The target is a DUF427 domain-containing protein from Hyphomicrobiales.

Target sequence: MPHKEHPISFSVNSGLVTVRLGDLLLARSSRAVIVSEAGRPDVIYIPRHNVRMAHMQRSDKITTCPHKGAASYYSLMRDKTFVPDIAWSYENPYPAISRIAHCLSFDPKKVEIEMSDLPSGDADSEALKPGP

Starting nanobody binder, numbered sequentially along the chain: QVQLVESGGGLVQAGGSLRLSCAASGRTSNILRMGWFRQAPGKERESVAAIYSYSGGTHYADSVKGRFTISRDNSKNTVYLQMNSLKPEDTAVYYCAAIRRYGEFTEETVKYWGQGTQVTVSS

Backbone model:
């Protein structure tokens, strides 16, 4: 099985993750998951509920990872803005990575992904959502 | 709210070795990558090596690949640069750097800089 020879671990980010394209906020989450695979960049996955899915369109692109399964891709489509394959998701992952089944990860070459502290003075926020 | 403190610089003869350390303190859980830049006299600052905080994945500039090794002690929030087979062209001020943005390890993405430590390689 893929996980036996290729360990994948998960860490919960204790702060805030934002994803932006210029002035456009695409995602904002205090519950992002960091996926770690030895020898690879850290990959940030954001719960789907924290992503502005209304502007996302499923694309024809599919890639396959021997350790995670098939990844579906999403493009940004909003007014005059189109960014192909800006994000991906493992919607039917192998059981070992089921933790990210409802999450998206964004292409860091196409967006700005930043980690920061939670705003001071705010109590627990059950679901952080992008603004309108 | 993150401080980076370098140590380990100095004078060394060509062919020698030196180990730099960078201790991070403060709110370090939001640091995605750490690494090293260097700036030689009269030159632009360039990235040397970088390491991801969680996976430990590394990247090196071509000019140092095979001679330098970056590593991290997770328990101490400390990153090391082991520099072997040093050459006079490695002479520079070495800066520890940290980023909170996912992306390339470049001057534009660096959020926190150390003060720099001089490395001088004599022939």
């Amino acid at each position: 099985m893929p996980h036996k020879e290729h360990p994948i671990s998960f860490s919960v980010n204790s702060g805030l993750v934002t994803v932006r394209l210029g002035d456009l906020l695409l995602a904002r989450s205090s519950r992002a998951v960091i996926v770690s695979e030895a020898g690879r960049p850290d990959v940030i996955y954001i719960p789907r509920h924290n992503v502005r899915m209304a502007h996302m369109q499923r694309s024809d692109k599919i890639t396959t990872c021997p350790h995670k399964g098939a990844a579906s891709y999403y493009s940004l489509m909003r007014d005059k803005t189109f960014v192909p394959d800006i994000a991906w998701s493992y919607e039917n992952p192998y059981p070992a990575i089921s933790r990210i089944a409802h999450c998206l990860s964004f292409d860091p070459k196409k967006v700005e992904i930043e980690m920061s502290d939670l705003p001071s003075g705010d109590a627990d926020s059950e679901a952080l959502k992008p603004g309108p | 709210q993150v401080q980076l403190v370098e140590s380990g610089g100095g004078l060394v003869q060509a062919g020698g070795s030196l180990r730099l350390s960078c201790a991070a303190s403060g709110r370090t859980s939001n640091i995605l990558r750490m690494g090293w830049f260097r700036q030689a006299p009269g030159k632009e600052r360039e990235s040397v090596a970088a390491i991801y905080s969680y996976s430990g994945g590394t990247h090196y500039a071509d000019s140092v690949k095979g001679r330098f090794t970056i590593s991290r002690d997770n328990s101490k929030n400390t990153v090391y640069l082991q520099m072997n087979s040093l050459k006079p062209e490695d002479t520079a001020v070495y800066y520890c750097a940290a980023i909170r943005r996912y992306g390339e390890f470049t001057e534009e993405t660096v959020k926190y800089w150390g003060q720099g430590t001089q490395v001088t390689v004599s022939s």

Nothing here was tested at the bench; every structure and every effect on binding is a prediction.

Q: In the first round, is R100→N, in the binder's CDR3, predicted to damage the interface?

A: No, binding likely holds, and the starting design stays. Asparagine gives up arginine's salt bridge with target E114 and its packing on S116, while binder N30 loses a hydrogen bond to the S116 backbone. The backbone pairing with target M115 survives, which suggests it matters more than the charge.

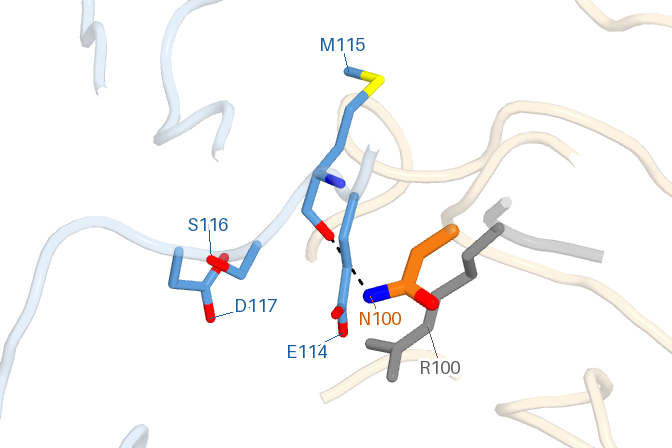
R100→N beside target E114, M115, S116 and D117, with the old side chain gray, the new one orange and target residues blue. These views use one predicted model apiece and draw its polar contacts as dashes; some don't hold up in repeat predictions, and the text doesn't count them.

Q: Do S55→V in CDR2 and Y102→L in CDR3 together tend to improve or spoil predicted binding?

A: They tend to spoil it, and both are dropped. Binder S55 had packed on target S36 and hydrogen-bonded to D42 and the R40 backbone, while binder Y102 lay against target P108 and I113. Each edit removes a hydroxyl, but the variant has no reliable docked structure, and neither edit can be singled out.

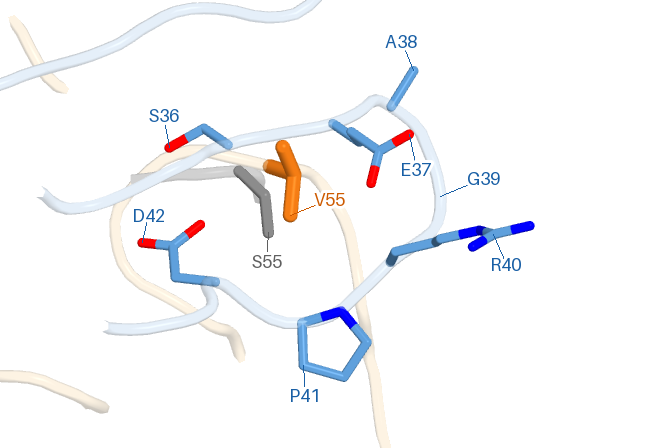
S55→V among target S36, R40, P41 and D42.

Q: Assume Y52→D in CDR2 and R101→L in CDR3 are introduced. Is binding predicted to drop?

A: Yes, it is predicted to drop, so the starting design remains. Binder Y52 had rested on target P41 and D42, and binder R101 had formed a salt bridge with target E112. The model cannot place the variant with confidence. An acid beside D42 and a lost positive charge beside E112 are both plausible causes.

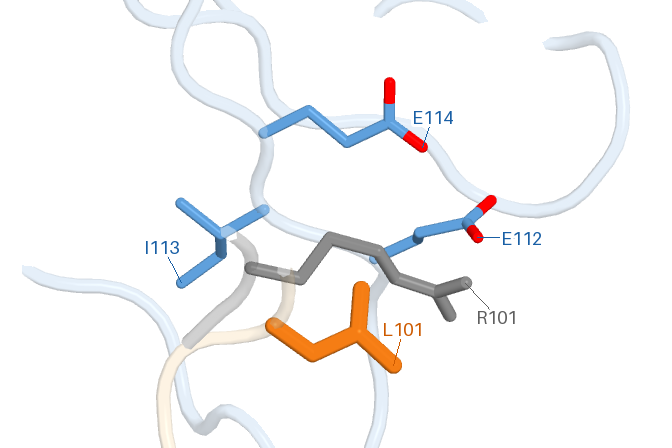
R101→L beside target E112, I113 and E114.

Q: Does the model expect R27→K in CDR1, paired with S55→G, to harm the interface?

A: Yes, binding likely suffers, and neither edit is kept. Lysine retains the charge that binder R27 used to pair with target D117, although its reach is shorter. Glycine removes the hydroxyl that binder S55 offered to target D42. That looks like the larger change, but with the docking uncertain, this is only an inference.

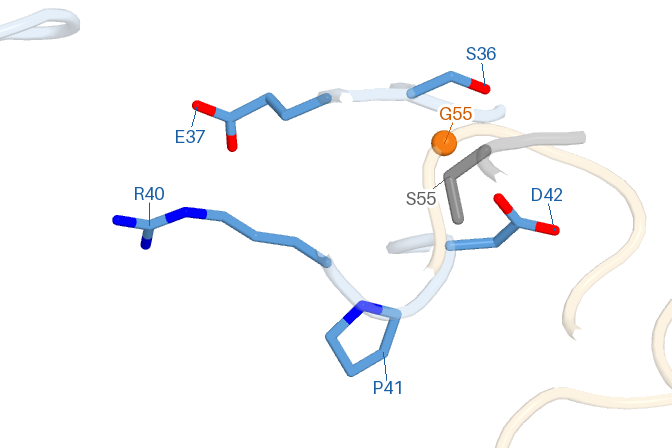
S55→G, laid onto the earlier design's pose, near target S36, R40 and D42.

Q: Is G57→A, in CDR2, expected to help or hinder binding?

A: It is expected to help, and this becomes the best design so far. Glycine only grazed target G39 and R40, whereas alanine packs against both. The added methyl group probably fills a small gap beside this target loop, and it may also make CDR2 less flexible.

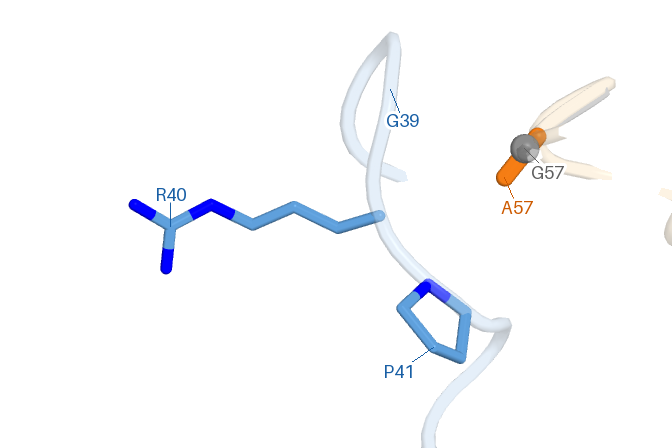
G57→A against target G39, R40 and P41.

Q: Suppose the next round adds R100→K to the design carrying A57. Does predicted binding fall?

A: No, it is predicted to stay level, and the edit is set aside. In this design, binder R100 forms its salt bridge with target D117. Lysine loses that bridge, the packing on S116 and a hydrogen bond to the M115 backbone. It still packs on M115 and pairs with it backbone to backbone, which again seems sufficient.

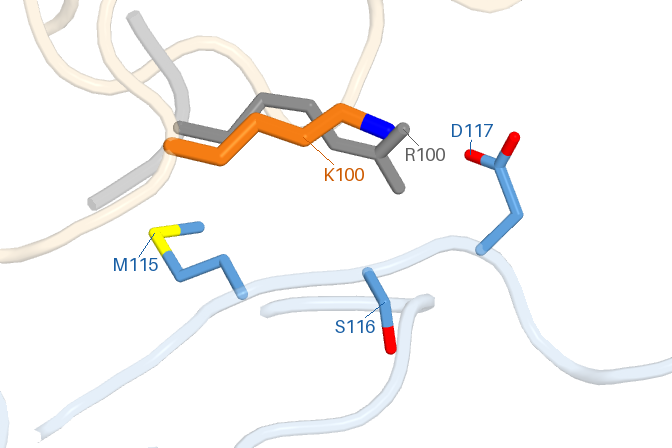
R100→K near target M115, S116 and D117.

Q: Are the neighboring CDR2 edits S53→H and Y54→P likely to damage the interface?

A: Yes, predicted binding suffers badly, and both are discarded. Binder S53 had only brushed target D42, but binder Y54 had packed on target S11, I34 and D42 and made a backbone hydrogen bond to D42. Proline has neither an aromatic ring nor a backbone NH to donate, and histidine may crowd the loop. No trustworthy complex emerges to separate these possibilities.

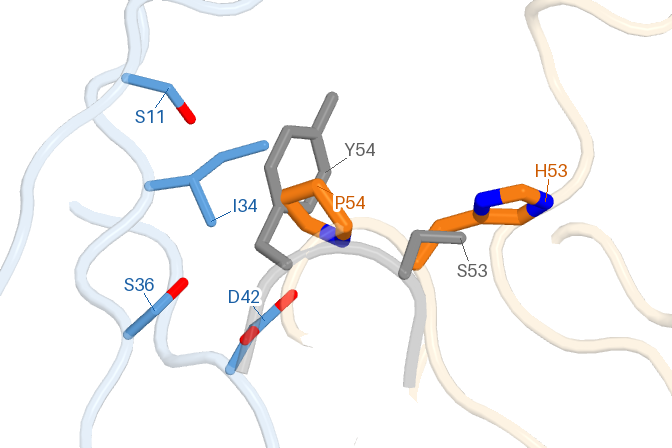
S53→H and Y54→P near target S11, I34, S36 and D42.

Q: Does Y54→S, on its own, tend to improve or spoil predicted binding?

A: It tends to spoil it severely, so the tyrosine stays. Serine keeps a hydroxyl and an ordinary backbone, yet the binder no longer settles into a convincing position. The likely reason is the loss of the ring that covered target S11, I34 and D42, something the proline variant also lacked.

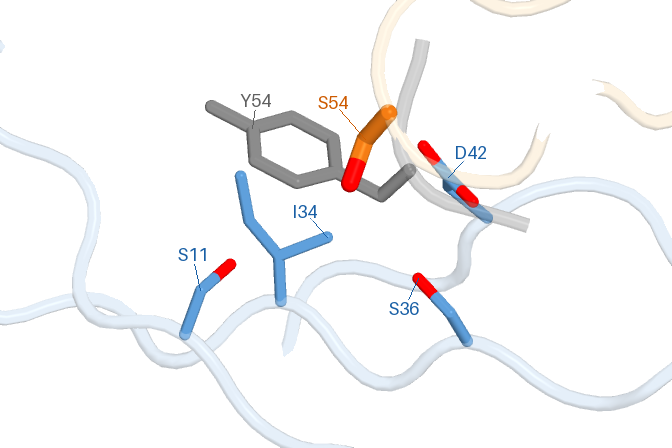
Y54→S facing target S11, I34, S36 and D42.

Q: If L32→F is introduced in CDR1, is binding predicted to drop?

A: No, it is predicted to stay about the same, and leucine is retained. In the best design so far, binder L32 packs on target M115. Phenylalanine keeps that contact and reaches target D42 and I44 as well. There appears to be room for a larger hydrophobic group, but the contacts do not explain why it brings no gain.

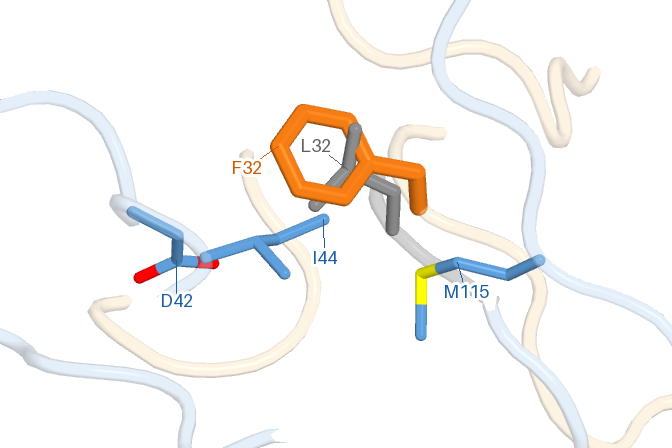
L32→F beside target D42, I44 and M115.

Q: Would N30→T in CDR1, together with Y54→P, weaken the modelled interface?

A: Yes, binding likely suffers a great deal, and the pair is rejected. Binder N30 had hydrogen-bonded to target N13, D117 and the S116 backbone, and had packed on M115 and S116. The new arrangement is too uncertain to read. Losing Y54 was very costly by itself, so this round says little about threonine.

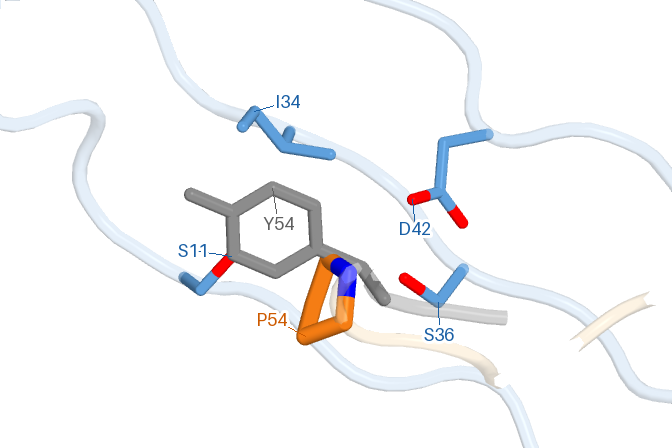
Y54→P near target S11, I34, S36 and D42.

Q: Are S55→Q and Y102→L, made together, expected to improve or spoil binding?

A: They are expected to spoil it badly, and the design with A57 remains the best so far. Glutamine can form hydrogen bonds, but it may be too long for serine's place between target S36, R40 and D42. Leucine replaces a ring that had packed on target D42, P108 and I113. Without a dependable structure, the effects cannot be untangled.

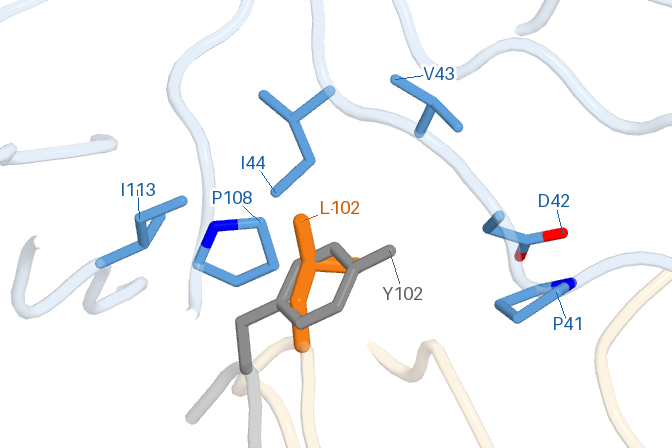
Y102→L among target D42, I44, P108 and I113.

Q: Assume R100→N is made again, now with A57 present. Is binding predicted to drop?

A: No, it is predicted to rise, and N100 joins A57 in the best design so far. Arginine's salt bridge with target D117 and its packing on M115 and S116 disappear. Asparagine keeps the hydrogen bonds to the M115 backbone and adds one to target E114. That bond, absent in the first round, may account for the gain. The same edit can fare differently once another part of the binder has changed.

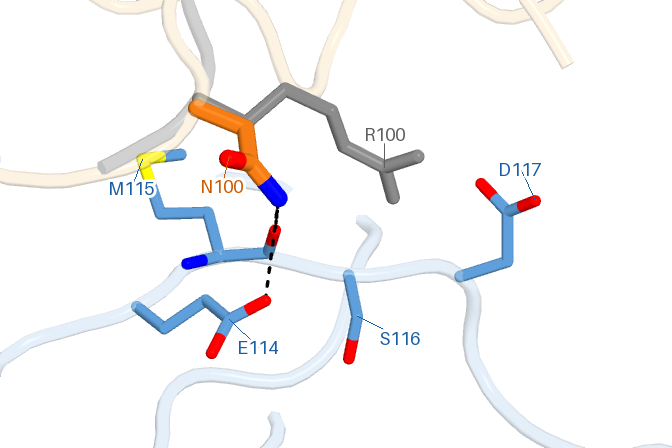
R100→N alongside target E114, M115, S116 and D117.

Q: Is the combination of N30→T and Y102→L predicted to damage the interface?

A: No, it likely benefits binding greatly, and both edits are carried forward. Binder T30 gives up asparagine's hydrogen bonds to target S116 and D117 and packs along M115, S116 and D117. Binder L102 leaves target D42 and P108 for I44, while keeping its packing and backbone pairing with I113. In CDR2, binder S53 gains a backbone hydrogen bond to target D42, and binder Y54 gains a hydrogen bond to target N13.

Leucine may suit the two isoleucines and let CDR2 settle closer, but neither edit is tested alone, so the credit is shared. Both appeared earlier in losing pairs. That casts suspicion on their partners at binder positions 54 and 55, although the rest of the design has changed too.

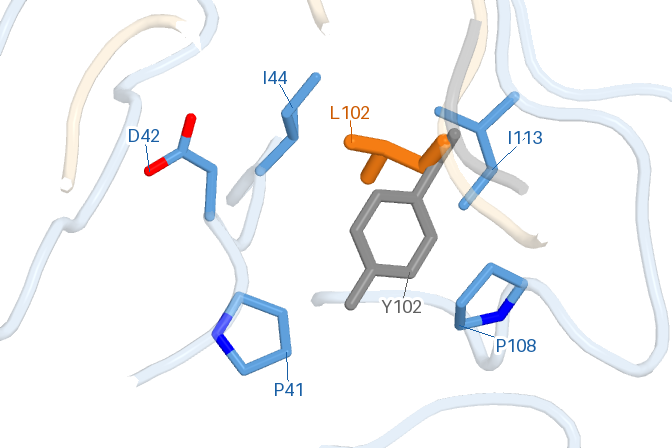
Y102→L with target D42, I44, P108 and I113.

Q: Does V110→I, in CDR3, tend to strengthen or weaken predicted binding?

A: It seems to do neither, and valine stays. Neither side chain makes lasting contact with the target, so the slightly larger one has no target surface to pack against.

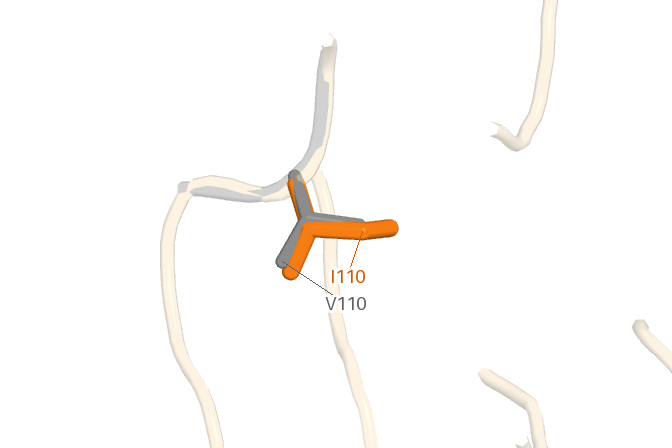
V110→I, with no target residue close enough to be drawn.

Q: Suppose S53→G is introduced in CDR2. Is binding predicted to drop?

A: No, it is predicted to hold steady, and the edit is not adopted. Binder position 53 hydrogen-bonds to target D42 through its backbone, which glycine can do as well as serine. Binder R101 also regains a salt bridge with target E112, without a clear benefit.

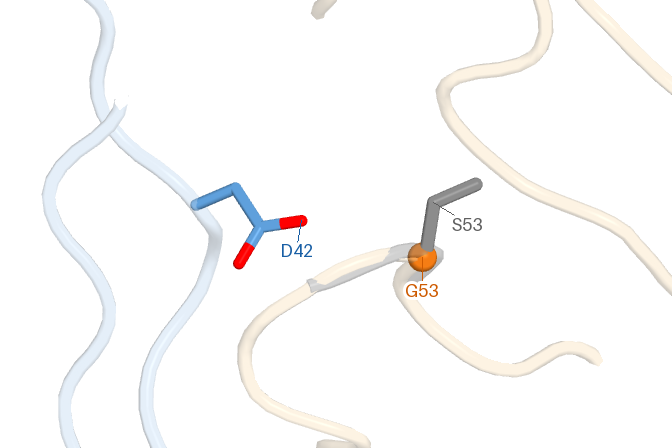
S53→G next to target D42.

Q: Is G56→N, also in CDR2, expected to harm the interface?

A: No, binding likely holds, and the best design so far is unchanged. Neither glycine nor asparagine engages the target consistently here. The salt bridge between binder R101 and target E112 appears in this variant too, again with no evident gain.

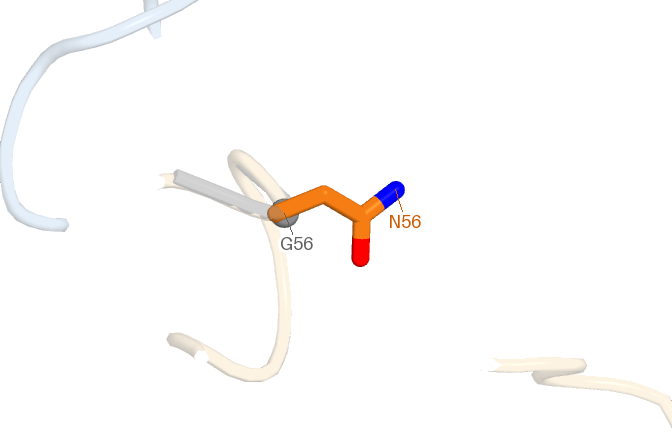
G56→N, with no target residue within drawing range.

The best design overall carries N30→T, G57→A, R100→N and Y102→L. It is predicted to bind far better than the start, and its interface is modelled with confidence.

Final sequence: QVQLVESGGGLVQAGGSLRLSCAASGRTSTILRMGWFRQAPGKERESVAAIYSYSGATHYADSVKGRFTISRDNSKNTVYLQMNSLKPEDTAVYYCAAINRLGEFTEETVKYWGQGTQVTVSS

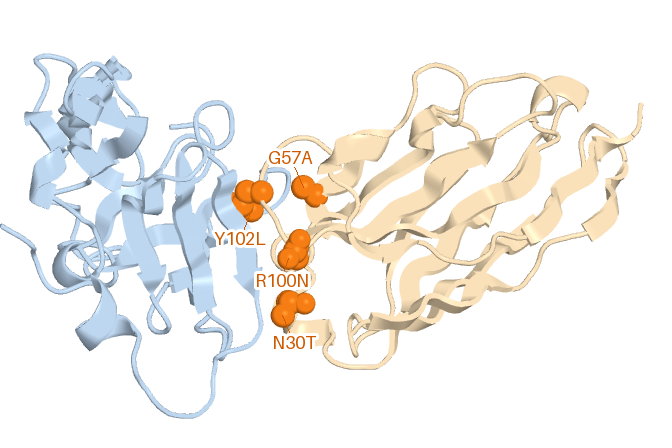
The whole final complex, with the target pale blue, the binder pale orange and the side chains that differ from the start shown as orange spheres.

The predictions favor a binder that grips two parts of this target. Around target D42, CDR2 does best with tyrosine at 54 covering target S11 and I34, serine at 55 hydrogen-bonding to target D42 and R40, and alanine at 57 against target G39 and R40. Binder Y52 packs on target P41 and D42, and position 53 can be serine or glycine.

Along the target strand containing I113 and M115, the predictions favor backbone pairing from binder positions 100 and 102. Position 100 needs no positive charge, and asparagine does best once A57 is present, although its hydrogen bond to target E114 does not persist in the final design. Leucine at 102, against target I44 and I113, is favored together with threonine at 30, against target M115 through D117. Binder position 32 accepts leucine or phenylalanine, while binder R27 and R101 keep positive charge near target D117 and E112.

The clearest thing to avoid is losing the ring at binder position 54. Replacing binder S55, Y52, R101 or R27 also looks risky, though each was changed only as part of a pair. The edits at 56 and 110, which have no stable target contact, bring no predicted gain.